A minibinder for the toxin HigB-2, one swap at a time

The binder covers a surface of HigB-2, a toxin from Anaerolineae, made up of a helix, a neighbouring strand and adjoining loops. Hydrophobic side chains lie there among charged ones, most of them basic. The binder is a helical protein of 78 residues. All structures and outcomes here come from computer prediction, and nobody has measured binding.

Target sequence: MEVIGISVFTRQIQQLFTDDEYRLLQSVLIQRPDFGKVIPQSGGLRKKRWSLGKKRKLGGVRIIYFWAISNNQLLLLFIYAKNKTDDLSLDQLKQLESIIKKDYP

Starting binder: DKIKKKFKKLSKKYKKIFKKAYKEVKSKKAKKLLKELIDQLENVDDEDEREDVIELFEFFEDLLKNKGDLKSFFEKIN

Structure prediction before any mutation:
Amino acid sequence: MEVIGISVFTRQIQQLFTDDEYRLLQSVLIQRPDFGKVIPQSGGLRKKRWSLGKKRKLGGVRIIYFWAISNNQLLLLFIYAKNKTDDLSLDQLKQLESIIKKDYP
Amino acid sequence: DKIKKKFKKLSKKYKKIFKKAYKEVKSKKAKKLLKELIDQLENVDDEDEREDVIELFEFFEDLLKNKGDLKSFFEKIN
């Protein structure tokens, strides 16, 4: 299974996780790509709550990703701290969906 | 309160399991990650954090039930 982090996600994860913590997250999602819950009306985006990591002082994070089943790929799109954002806005979800639709119509 | 009790039970169980895996893995990265994981279990204080970590324990329990093993899982982290 191929794991692809878009440049925005890669920059965000480096601020929140060590390399080892990021590799753990990747390995868990590779083993269970359906671990995150599908976000309704998002074109198949998934959200996974995640609370391990020493760089975070504000609690857990939320990872937004897409499992392209037919391509056997995980696209890691966005990560945000629980305390700074409730949920993504509809506009943010549409932006992420449009990124996916370029490569996975 | 029920989530705190469940977390304490699973945390005690998985600390032992992770410590065993720590002794068995050969990769320096795998050893470092397992040590960090064990240490972080002591610092899970928030109820929401406990729920999130319980889901991770359930992931590992399913892995172990389905012929997976923690040594192989952590050795593949590179």

Each step makes one swap in the binder and is compared with the best design so far, initially the starting one. A swap is carried forward only where stated.

1. What does Q40V, in the binder's second helix, do? It brings a large predicted loss. The glutamine hydrogen-bonds to target E21 and the backbone of G53, and rests against L52 and G53. Valine's side chain cannot form such bonds, but the complex is now too uncertain to show whether that is the cause.

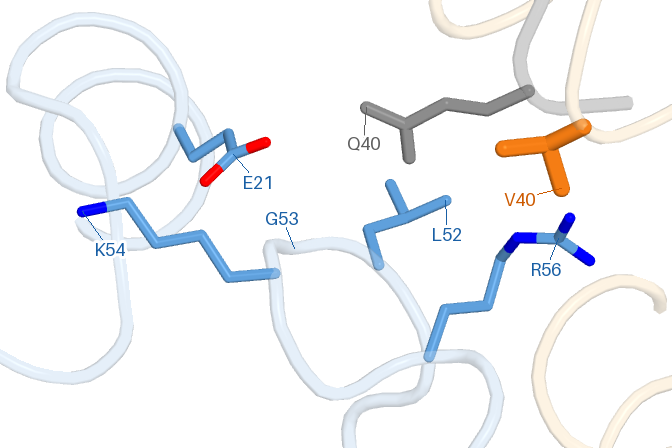
Q40V near target E21, L52 and G53, with the old side chain gray, the new one orange and target residues blue. These views use one predicted model apiece and draw its polar contacts as dashes; the text follows the consensus of the predictions, so the two can differ.

2. How does Q40M fare? Computed binding drops sharply. Methionine has about the reach of glutamine, without the amide that bonds to target E21 and G53. The binder again has no reliable placement, so there are no new contacts to explain the drop.

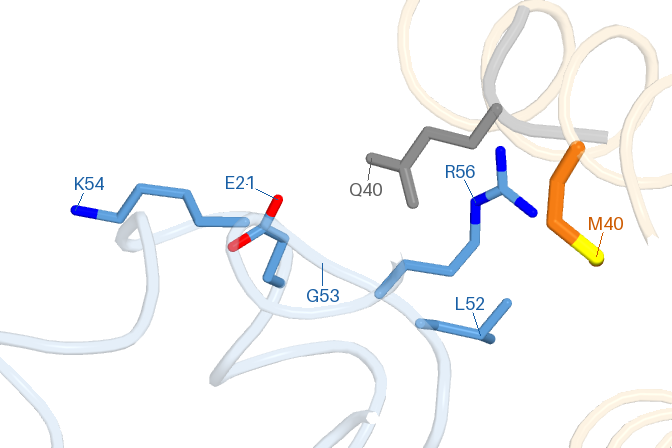
Q40M beside target E21, L52 and G53.

3. What follows from L33M, earlier in the same helix? Predicted binding is essentially unchanged. Methionine lies against target D20 and L24, just as leucine does. A flexible hydrophobic chain seems to cover this spot about as well as the original.

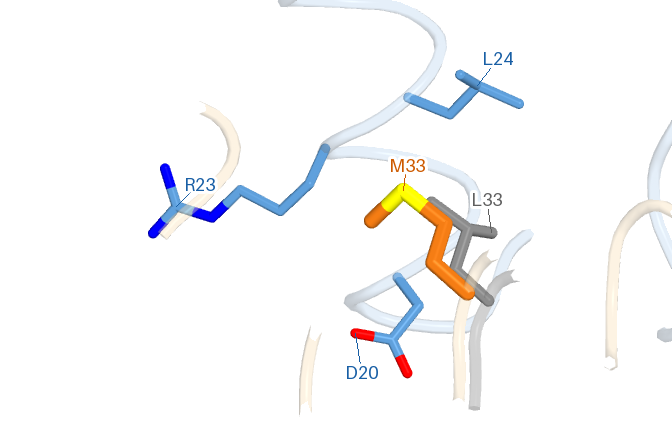
L33M with target D20, R23 and L24.

4. What is the effect of F73S, in the binder's fourth helix? It is expected to hurt badly. The phenylalanine ring covers L24, S27 and V28 on the target helix, and with serine no dependable arrangement of the complex emerges. A small polar side chain probably leaves this largely hydrophobic patch uncovered.

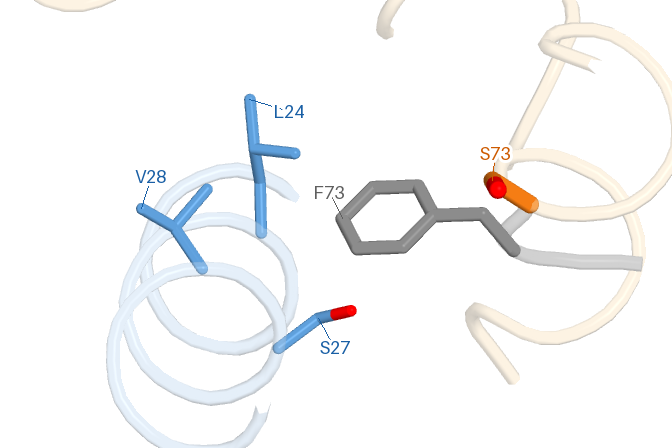
F73S facing target L24, S27 and V28.

5. Back in the second helix, what comes of K32G? Computed binding stays about level. The lysine forms a salt bridge with target D20, while glycine makes no lasting contact. This suggests that the bridge, as lysine makes it, adds little, which is common for charge pairs exposed to water.

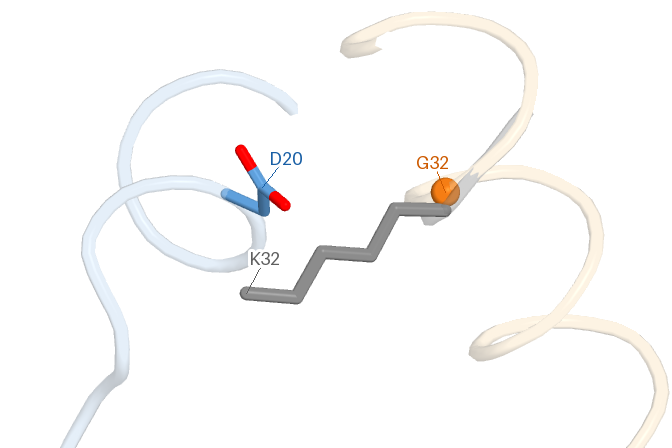
K32G next to target D20.

6. How does the design respond to Q40Y? There is no clear predicted gain or loss. Tyrosine gives up the bonds to target E21 and G53, but hydrogen-bonds to the backbone of S51 and still touches L52. Binder L37 also meets target L52, as binder V53 leaves it. The new contacts may offset the old.

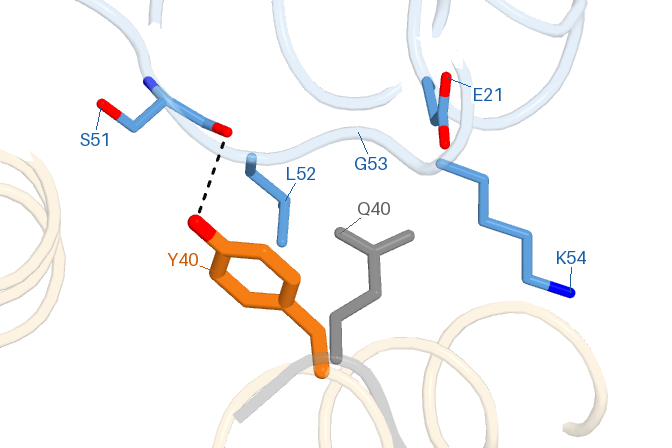
Q40Y among target E21, S51, L52 and G53.

7. What does I77L, near the binder's C-terminus, change? Predicted binding holds steady. Leucine stays against target R23 and L24, loses S27, and adds a hydrogen bond from its backbone to R23. Elsewhere binder L33 reaches target E21, while binder K32, L63 and F73 lose touch with target D20, Q31 and V28 respectively. Either hydrophobic isomer appears to serve.

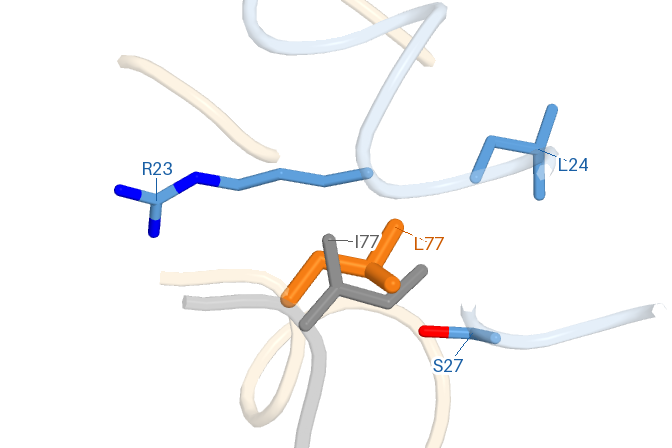
I77L alongside target R23, L24 and S27.

8. What happens with Q40A? Computed binding hardly moves. Alanine keeps only the contact with target L52, so the glutamine's hydrogen bonds appear dispensable. Their loss alone therefore cannot explain steps 1 and 2, and neither can size, since both alanine and tyrosine are tolerated.

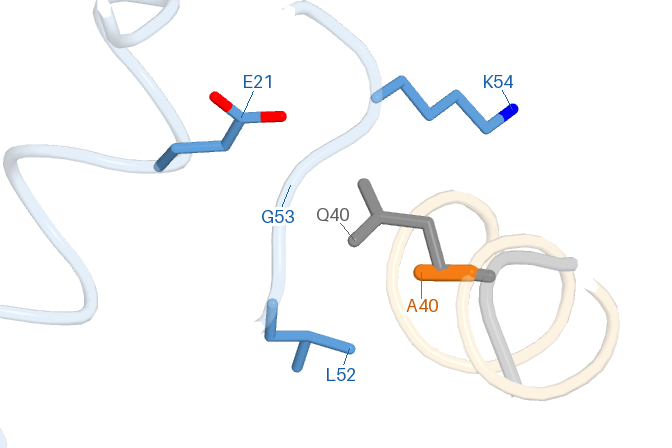
Q40A near target E21, L52 and G53.

9. How does K32R turn out? Predicted binding is improved, and this becomes the best design so far. Arginine makes the same salt bridge to target D20 that lysine does. Its flat guanidinium group can engage both oxygens of a carboxylate, so it may hold the aspartate more firmly, although no new partner appears.

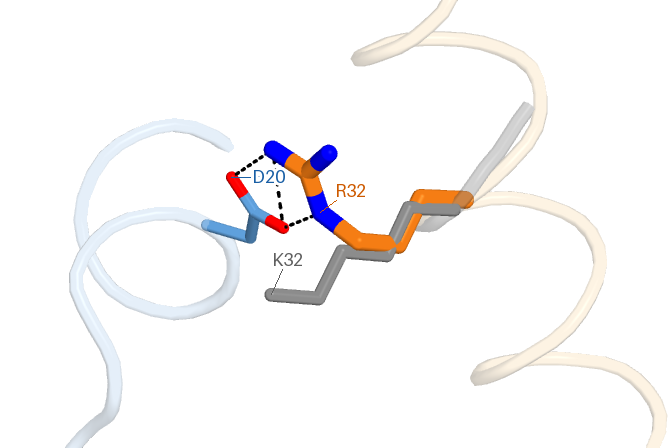
K32R with target D20.

10. With K32R in place, what does Q40V do? Computed binding goes down. Valine touches target L52, replacing glutamine's bonds to E21 and G53. Binder E36 gains target E21, but binder L37, D52 and L63 part from target L24, R62 and Q31 respectively. Branching close to the backbone may sit poorly in this helix position, though that would not account for methionine in step 2.

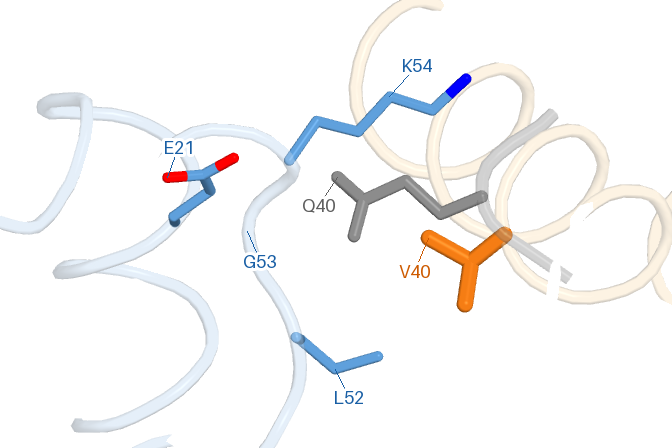
Q40V in the design carrying K32R, near target E21, L52 and G53.

11. What about F59Y, in the binder's third helix? The result is a large predicted loss. Both rings lie against target V28, Q31, R32 and F35, and the only contact lost is between binder L63 and target Q31. That does little to explain so big an effect. One possibility is that the added hydroxyl is crowded, or buried without a partner.

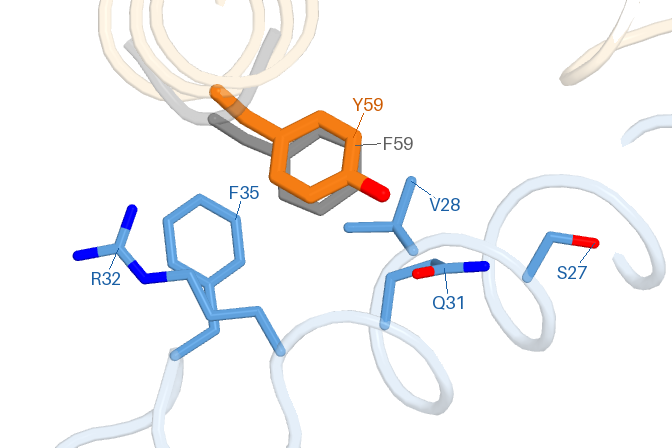
F59Y against target V28, Q31, R32 and F35.

12. How does the binder take R32Y? Predicted binding is reduced. Tyrosine rests on target D20 but has no charge for a salt bridge. Binder L37, Q40 and D52 also lose contacts with target L24, G53 and R62 respectively. The ring apparently cannot replace the pairing that arginine offers.

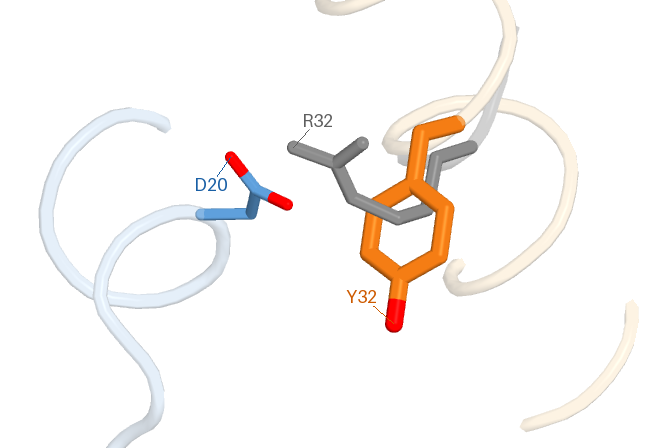
Binder swap R32Y beside target D20.

13. What results from L33I? It gives a predicted gain and joins K32R in the best design so far. Isoleucine touches target D20 and L24, as leucine does. Binder E36 now lies against target K54 and forms a salt bridge with it, while binder D52 loses its bridge to target R62. The different branching may fit better or shift the helix subtly, but the contacts do not settle which.

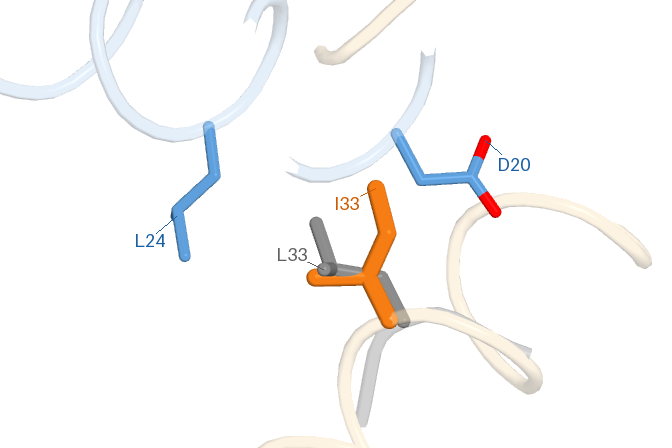
L33I with target D20 and L24.

14. What does V44A, in the loop after the binder's second helix, bring? It is expected to hurt. Valine has no lasting contact with the target, and alanine only grazes target R56. Binder Q40 and E49 gain target L52 and R56, but binder E36 leaves target K54, and binder D48 loses its backbone hydrogen bond to target R49. The valine may act indirectly, by holding the loop in shape.

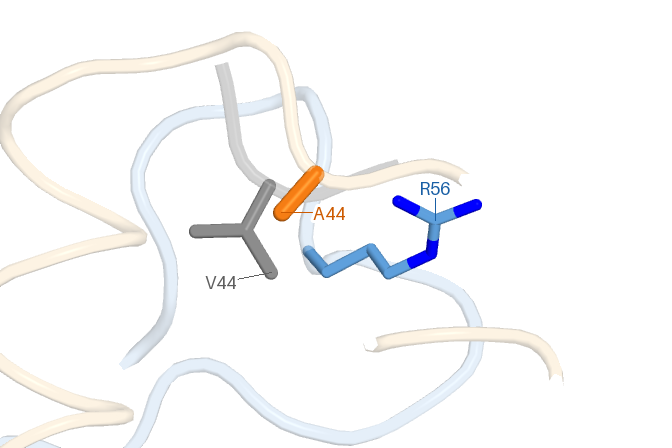
V44A near target R56.

15. What is the outcome of L37N, in the second helix? Computed binding falls steeply. Leucine sits against target L24, whereas asparagine only brushes L24 and L52. The binder's E36 also loses target K54, although its D46 gains a salt bridge with target K82. A polar amide is probably a poor neighbour for two leucines, and asparagine also tends to weaken helices.

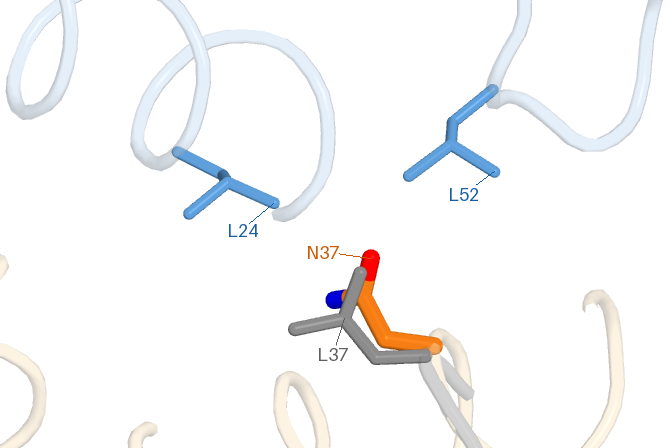
L37N with target L24 and L52.

16. How does K29R, toward the start of that helix, compare? Predicted binding is much the same. Lysine sits near the like charge of target R23. Arginine forms salt bridges with target D19 and D20, but it too stays close to R23 and now touches it. Binder Q40 gains target L52, and the bridge from binder E36 to target K54 breaks. Attraction and repulsion may roughly cancel.

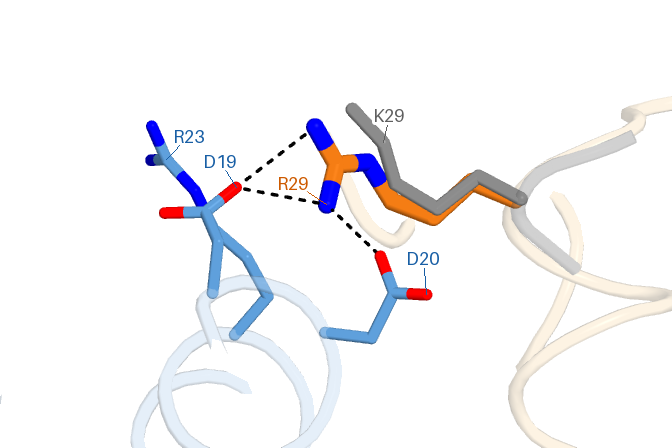
K29R among target D19, D20 and R23.

17. What comes of N78Q, at the binder's last residue? It makes no real difference to computed binding. Asparagine hydrogen-bonds through its backbone to target R23, which glutamine scarcely reaches. Chain ends are often mobile, so this bond is probably worth little.

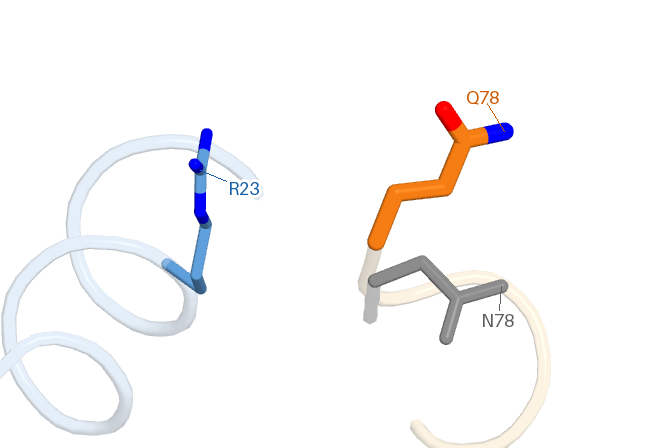
N78Q next to target R23.

18. What does D52L do in the binder's third helix? Computed binding goes down. Aspartate forms a salt bridge with target R49 and a hydrogen bond with S51, while leucine merely touches both. Binder E55 picks up a bridge to R49 and binder Q40 meets target L52, but binder D48 loses its backbone bond to R49 and binder E36 leaves target K54. This polar, basic spot seems to prefer a carboxylate.

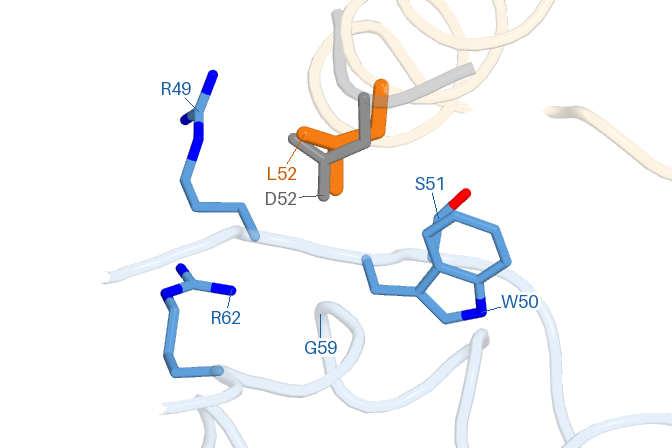
D52L facing target R49, W50, S51 and R62.

19. How does E36D, in the second helix, play out? Predicted binding is about the same. Aspartate keeps both the close contact and the salt bridge with target K54, and its like-charged neighbour on the target becomes D20 instead of E21. Binder Q40 also gains target L52. Either acid appears able to reach the lysine, at a similar cost in repulsion.

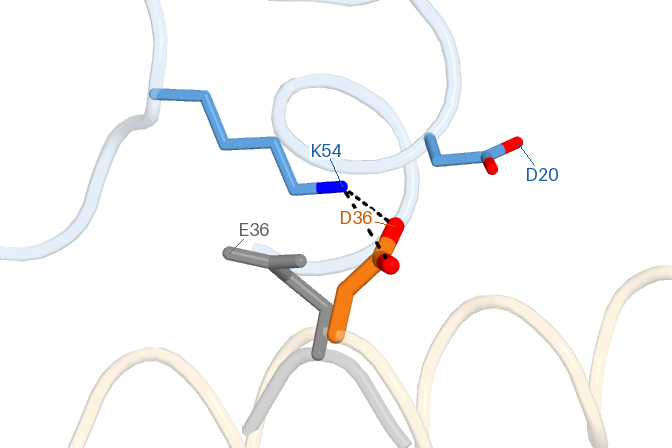
E36D with target D20 and K54.

The best design overall carries K32R and L33I. Its predicted binding is far better than that of the starting design, and its interface is modelled with confidence.

Final binder: DKIKKKFKKLSKKYKKIFKKAYKEVKSKKAKRILKELIDQLENVDDEDEREDVIELFEFFEDLLKNKGDLKSFFEKIN

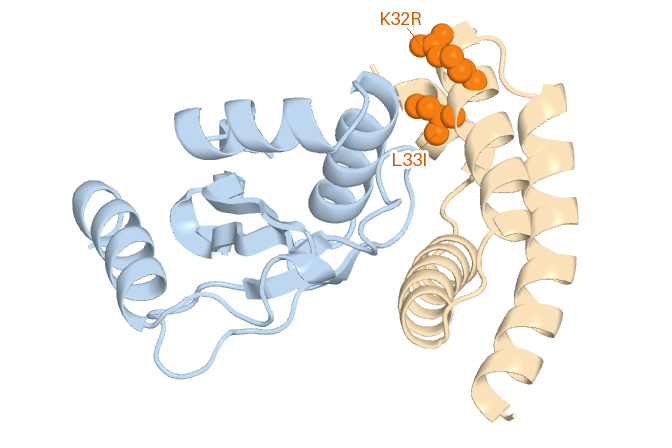
The final complex, with the target pale blue, the binder pale orange and the side chains that differ from the start as orange spheres.

On the target helix, the predictions favor hydrophobic cover: binder I33, L37 and F73 around target L24, with leucine or isoleucine at binder position 77, and binder F59 against target V28, Q31, R32 and F35. Binder V53 and L56 cover target L52, with L56 also on W50, though neither was swapped.

Around this core, the predictions favor complementary charge: arginine at binder position 32 for target D20, aspartate at 52 for target R49 and S51, and either acid at 36 for target K54. The binder's D48, E49, E51, E55 and D62 make further, untested salt bridges with basic target residues.

The swaps to avoid, by these predictions, are small polar residues at binder positions 37 and 73, tyrosine at 32 or 59, leucine at 52, alanine in place of V44, and valine or methionine at 40, where glutamine, alanine and tyrosine are all tolerated. Extra salt bridges alone promise no predicted gain, and both swaps expected to help keep their target partners while changing the side chain that meets them.